The target is a DUF4351 domain-containing protein from Nostocales.

Target sequence: MFDNVCKFLAESFSKELIRQLLRRDFMRESVIYQDILQEEAFSLIMRLLRRRVGTVAPALQLQIQALSLTKLEDLGEALLDFSSLADLEAWLAQNRGE

Starting binder sequence: SSEEKIRMAIEFLIRIEEKFAERTGDEELLEEARSFKRRYEEEGASLELLAELYQTQAEKFGGPRVFFFIKLILFA

Backbone model:
Amino acid sequence: MFDNVCKFLAESFSKELIRQLLRRDFMRESVIYQDILQEEAFSLIMRLLRRRVGTVAPALQLQIQALSLTKLEDLGEALLDFSSLADLEAWLAQNRGE
Amino acid sequence: SSEEKIRMAIEFLIRIEEKFAERTGDEELLEEARSFKRRYEEEGASLELLAELYQTQAEKFGGPRVFFFIKLILFA
Repeated sequence: MFDNVCKFLAESFSKELIRQLLRRDFMRESVIYQDILQEEAFSLIMRLLRRRVGTVAPALQLQIQALSLTKLEDLGEALLDFSSLADLEAWLAQNRGE
Repeated sequence: SSEEKIRMAIEFLIRIEEKFAERTGDEELLEEARSFKRRYEEEGASLELLAELYQTQAEKFGGPRVFFFIKLILFA
């Protein structure tokens, strides 16, 4: 009986309360986590780019640093096919996003 | 090299966990991150350490985005 009542409350009342708490905490922690992931993705992308295309000029670094996490993911996929700095420049020109 | 890629993946995960713990004030998570960091510094890179770090972060933050960057490191 106690287990069934607890289960019912968890499914009906607890679910709504937990959803609200997790949603609020998830949104706050999600923002913090995404900011950190964007920072580390930028550092990682720069390390990978240096290996594939050599030195990346500061102006290009600033453009890459300004990319959203989604765009950094896209760049990460694209850089696997880069063979020169020109490939990076072309990609950035195409993905100069609004 | 494979060892270099494993090192990059481990460092990526340690930095994320440490930064998150610092910015959220989660002292238990911070000690965990520093414990992983000490293990890495003392023992070096290993697939076991990478797997433990990935498991920890996937459980706390969800897997897909972290896993994307781990795959990127390993395939780059």

All structures and binding outcomes here come from computed models of the complex, not from measurements.

## Design 1

True or false: F68K+I73Y binds less tightly than the template, meaning the best design so far and initially the starting binder. True, with a large predicted loss. Binder Lys68 adds a salt bridge to target Glu73, which Phe68 only rested against. Binder Tyr73 meets target Leu44, as Ile73 did, but the pose shifts, perhaps to accommodate the larger ring.

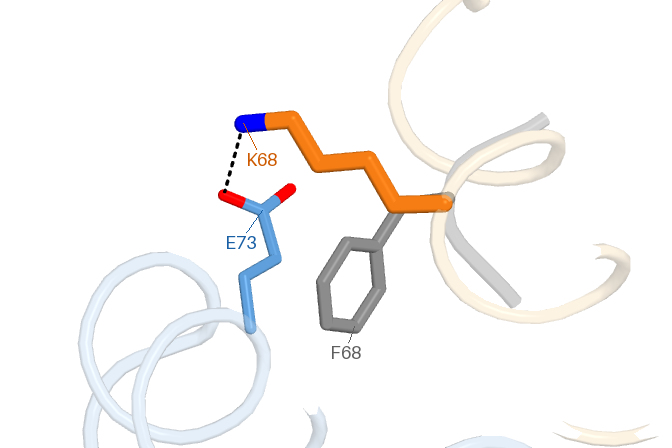
F68K beside target Glu73, with the old side chain gray, the new one orange and target residues blue. Dashes in these pictures mark polar contacts in a single prediction; the text counts only contacts that most of the models share.

## Design 2

Would E11F+L72K leave binding unaffected? No, predicted binding drops. Binder position 11 loses its salt bridge to target Arg47. Binder Leu72 lay against target Leu48, Gly76 and Leu80, whereas Lys72 lies by Glu73 and Glu77, and the pose moves. A charged side chain probably suits that nonpolar patch poorly.

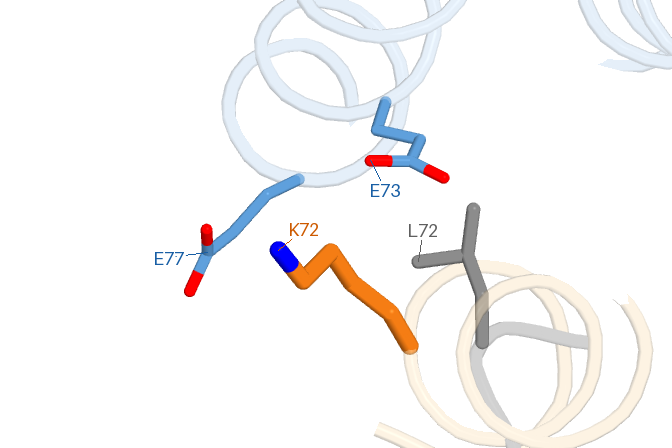
L72K with target Glu73 and Glu77.

## Design 3

How does F68R+I73F affect the favourability of binding? It falls sharply in the model. Binder Arg68 forms salt bridges with target Glu73, Asp74 and Glu77, while Phe73 keeps the contact with target Leu44. As in design 1, extra charge pairing accompanies a ring at binder position 73, so either edit could be responsible. Exposed salt bridges often give little, because water already satisfies the charges.

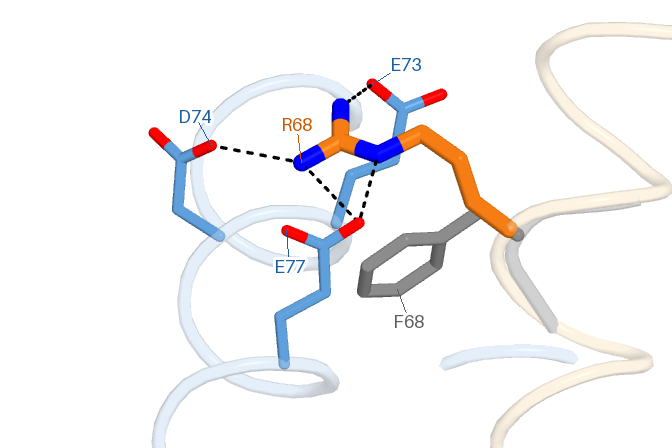
F68R with target Glu73, Asp74 and Glu77.

## Design 4

Is E11A+F68N a stronger binder? No, it is predicted to bind about as well, and the template stays. Binder Ala11 gives up the salt bridge to target Arg47, and Asn68 only grazes target Glu73. Neither original side chain seems essential.

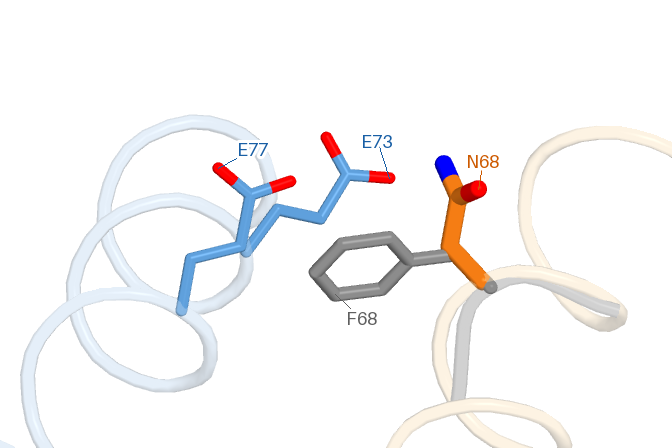
F68N with target Glu73 and Glu77.

## Design 5

True or false: M8Q+L72F binds less tightly than the template. True, far less tightly by prediction. Binder Gln8 loses the contact Met8 made with target Arg47. Binder Phe72 keeps leucine's partners and adds target Leu44 and Ile45, but binder Phe12 and Phe69 both lose Leu44. The new ring may displace useful packing.

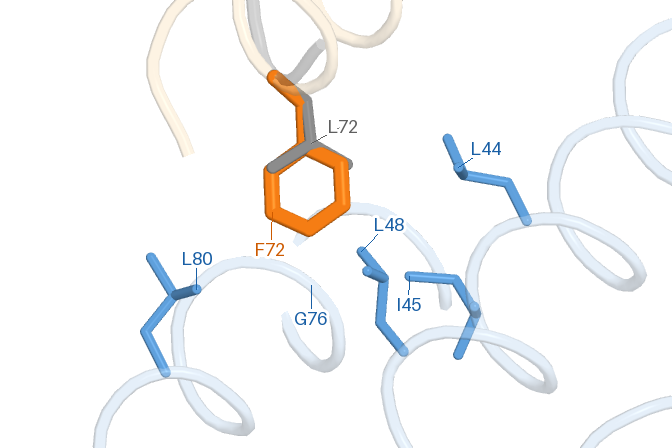
L72F among target Leu44, Ile45, Leu48, Gly76 and Leu80.

## Design 6

Is binding indifferent to F69H+L72I? No, it is expected to drop steeply. Binder Phe69 contacted target Leu37, Ala41, Leu44, Leu69 and Glu73; the smaller, more polar histidine keeps only Leu37 and Glu73. Binder Ile72 retains target Gly76 but loses Leu48 and Leu80. Both edits thin the hydrophobic packing.

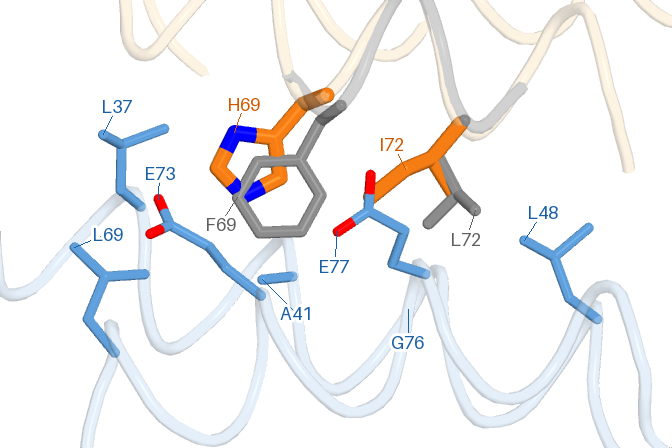
F69H and L72I with target Leu37, Ala41, Leu48, Leu69, Glu73, Gly76 and Glu77.

## Design 7

What does F20M+F69M do to the favourability of binding? It goes down in the prediction. Binder Met20 keeps target Ile32, Tyr33 and Ile36 but loses Glu29, and binder Met69 misses target Leu37 and Leu69. Methionine is hydrophobic, but its flexible chain apparently covers these surfaces less well than a ring.

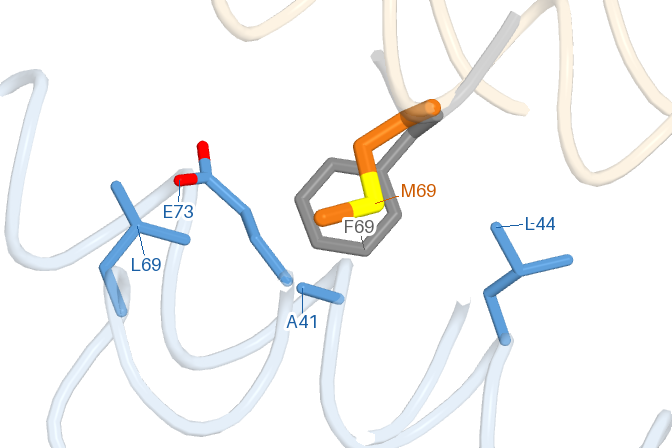
F69M with target Ala41, Leu44, Leu69 and Glu73.

## Design 8

Does F68L+L72I make a stronger binder? Yes, it is predicted to be stronger and becomes the template. Binder Leu68 reaches target Glu77 as well as Glu73. Binder Ile72 trades target Leu48 and Leu80 for Glu77 while keeping Gly76, and binder Phe69 gains target Leu72. These compact side chains may let the helices settle together, though neither edit is tested alone. Since L72I also appears in design 6, histidine is the likelier cause of that loss.

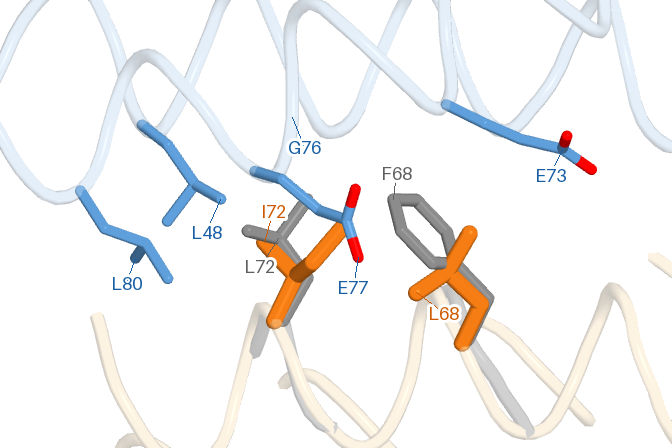
L72I and F68L with target Leu48, Glu73, Gly76, Glu77 and Leu80.

## Design 9

True or false: V66D+F67W weakens binding. True, according to the model. Binder Val66 brushed target Tyr33 and Leu37; Asp66 hydrogen-bonds to Tyr33. Binder Trp67 reaches target Phe13, where Phe67 had no lasting contact. The gains do not explain the loss, although placing a charge by this hydrophobic surface may be costly.

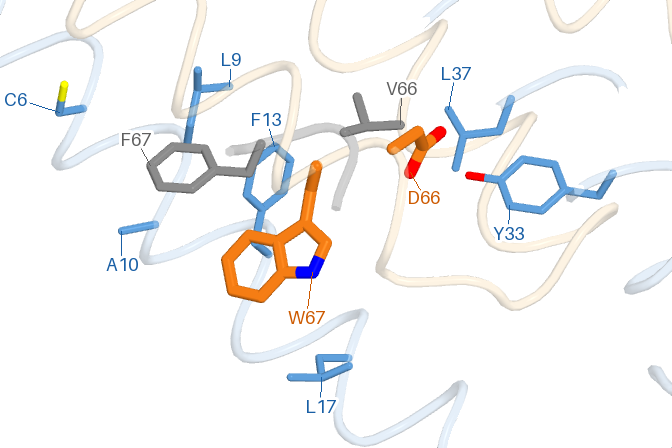
V66D and F67W with target Cys6, Leu9, Ala10, Phe13, Leu17, Tyr33 and Leu37.

## Design 10

Would binding stay the same with D26N+F61Y? No, predicted binding rises, and both edits join the template. Binder Phe61, in the third helix, touched only target Tyr33. Tyr61 also contacts target Phe26, Glu29 and Ser30 and hydrogen-bonds to Glu29, a natural partner for its hydroxyl. Binder loop position 26 has no stable target contact before or after, so tyrosine is the likelier contributor.

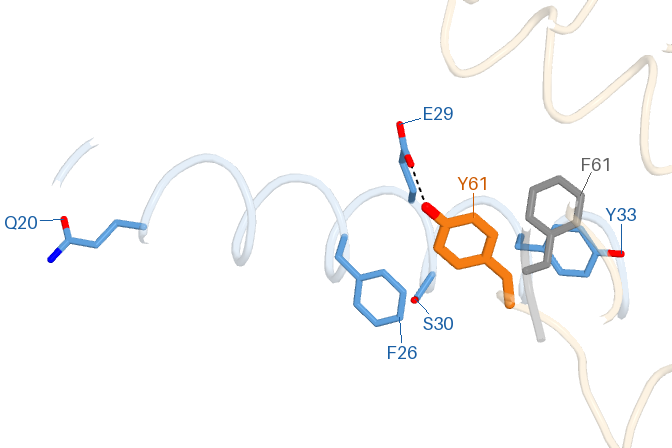
F61Y with target Gln20, Phe26, Glu29, Ser30 and Tyr33.

## Design 11

How does the favourability of binding respond to K19M+A58S? The model shows a large decline. Binder Met19 still lies against target Ile36 and Glu40 but cannot form lysine's salt bridges to Glu39 and Glu40. Binder Ser58 loses alanine's faint contact with target Tyr33, and binder Tyr61 lets go of target Phe26 and Glu29. Lost charge pairing and disturbed packing may both contribute.

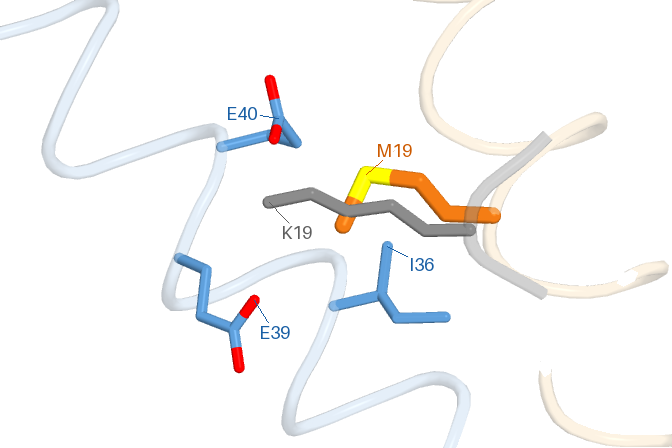
K19M with target Ile36, Glu39 and Glu40.

## Design 12

Is A58G+A76G a tighter binder? No, it is predicted to be weaker. Binder Gly58 no longer brushes target Tyr33, and the terminal Gly76 exchanges alanine's packing against target Leu48 for a glancing contact with Leu80. Binder Tyr61 again loses its hydrogen bond. Glycine removes nonpolar surface and may loosen the helix at position 58.

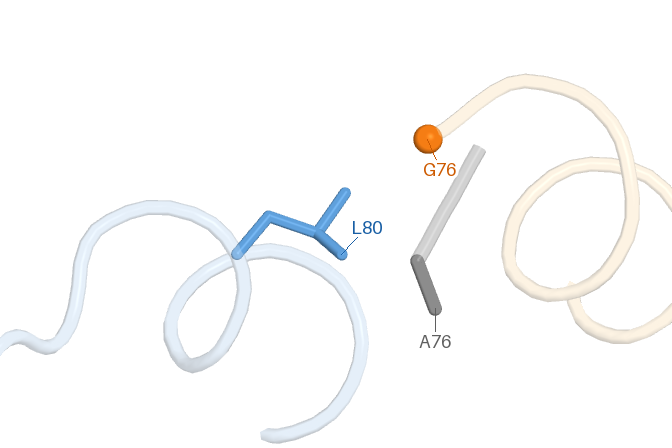
A76G with target Leu80.

## Design 13

True or false: I16T+K19L binds less tightly than the template. True, and the computed loss is large. Binder Ile16 spanned target Tyr33, Ile36 and Glu40; the smaller, polar threonine keeps only Tyr33. Binder Leu19 preserves lysine's packing but neither salt bridge, again suggesting that this acidic patch wants a positive partner.

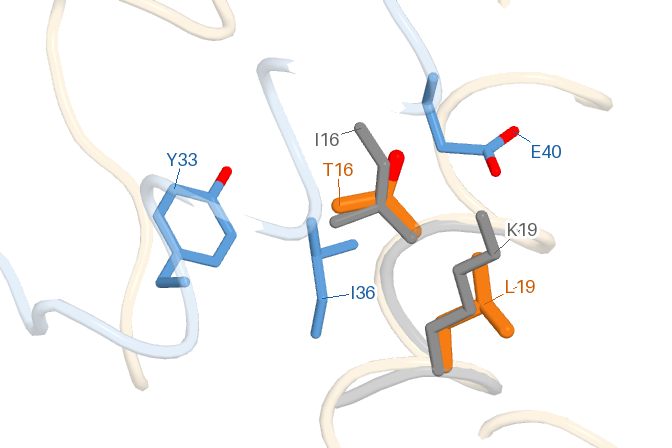
I16T and K19L with target Tyr33, Ile36 and Glu40.

## Design 14

Would E4D+I73L leave binding unchanged? No, it is expected to weaken. Binder Asp4 keeps glutamate's salt bridge to target Arg51, and binder Leu73 still meets target Leu44. Elsewhere, binder Met8 loses Leu44, and Tyr61 loses target Phe26 and its hydrogen bond. The contacts at the edited positions leave the result unexplained.

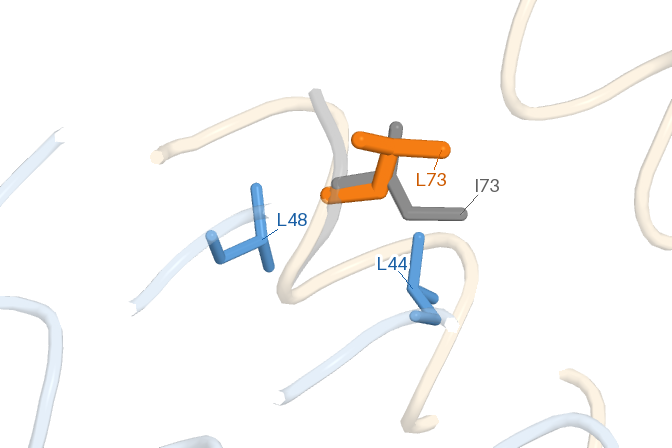
I73L with target Leu44 and Leu48.

## Design 15

Which way does M8I+Y61F move the favourability of binding? Downward, by prediction. Binder Ile8 keeps target Arg47 but loses Leu44, which the longer methionine reached. Binder Phe61 falls back to target Tyr33 alone, without the hydrogen bond to Glu29. This mirrors design 10 and supports a role for the hydroxyl, though M8I may share the blame.

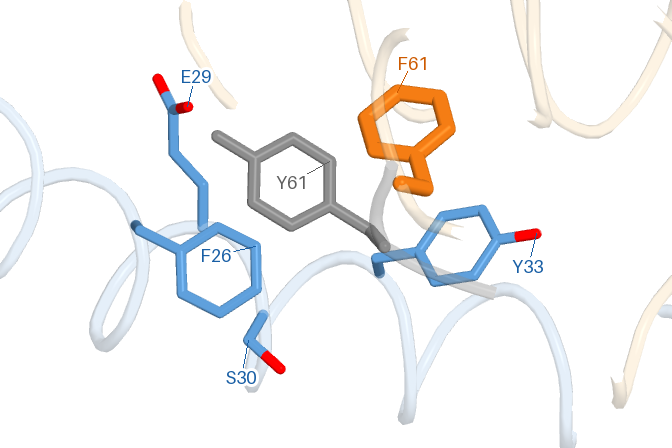
Y61F with target Phe26, Glu29, Ser30 and Tyr33.

## Design 16

Is K19P+F69Y a stronger binder? No, it is modelled as much weaker. Binder Pro19 keeps only target Ile36, loses both salt bridges and probably strains the first helix. Binder Tyr69 gains a hydrogen bond to target Glu73 but loses target Leu44, Leu69 and Leu72, suggesting that a hydroxyl fits this hydrophobic pocket poorly.

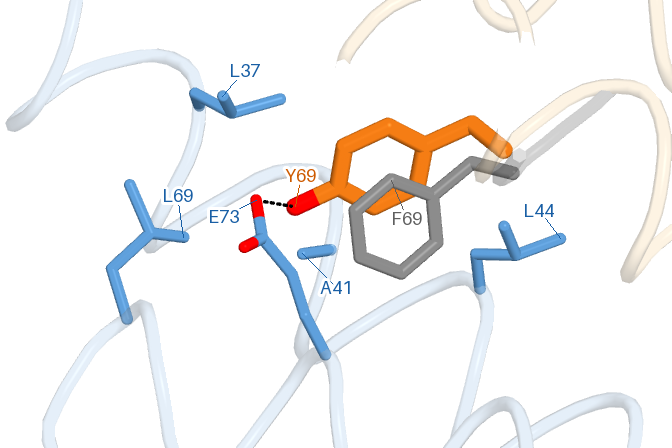
F69Y with target Leu37, Ala41, Leu44, Leu69 and Glu73.

## What the target wants

Design 10 is the best overall. It carries D26N+F61Y+F68L+L72I and is predicted to bind more tightly than the starting binder, with a confidently modelled interface.

Final binder sequence: SSEEKIRMAIEFLIRIEEKFAERTGNEELLEEARSFKRRYEEEGASLELLAELYQTQAEKYGGPRVFLFIKIILFA

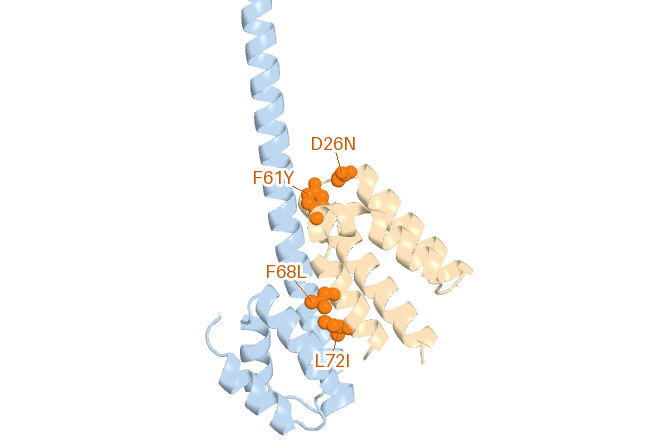
The final complex, with the target pale blue, the binder pale orange and side chains that differ from the start as orange spheres.

The predictions favor a hydrophobic core supplied by the binder's first and fourth helices. Binder Met8, Phe12, Ile16 and Phe20 cover the target surface from Ile32 to Arg47, while binder Phe69 sits among target Leu37, Ala41, Leu44, Leu69 and Leu72. Nearby, the favored binder side chains are aliphatic: leucine at 68 and isoleucine at 72 and 73.

Polar groups are favored at particular spots. Binder Lys19, alongside Arg15 and Arg23, pairs with the acidic patch of target Glu39 and Glu40, and binder Tyr61 offers a hydroxyl to target Glu29. Binder Arg65 pairs with target Glu73, though it is never varied.

Because edits come in pairs, individual preferences remain inferences. The predictions argue against replacing binder Phe69 or Lys19, putting rings at 72 or 73, placing charges at 66, 68 or 72, and trading Ala58 or Ala76 for glycine. Added contacts tend to be a poor bargain when they disturb the packing already in place.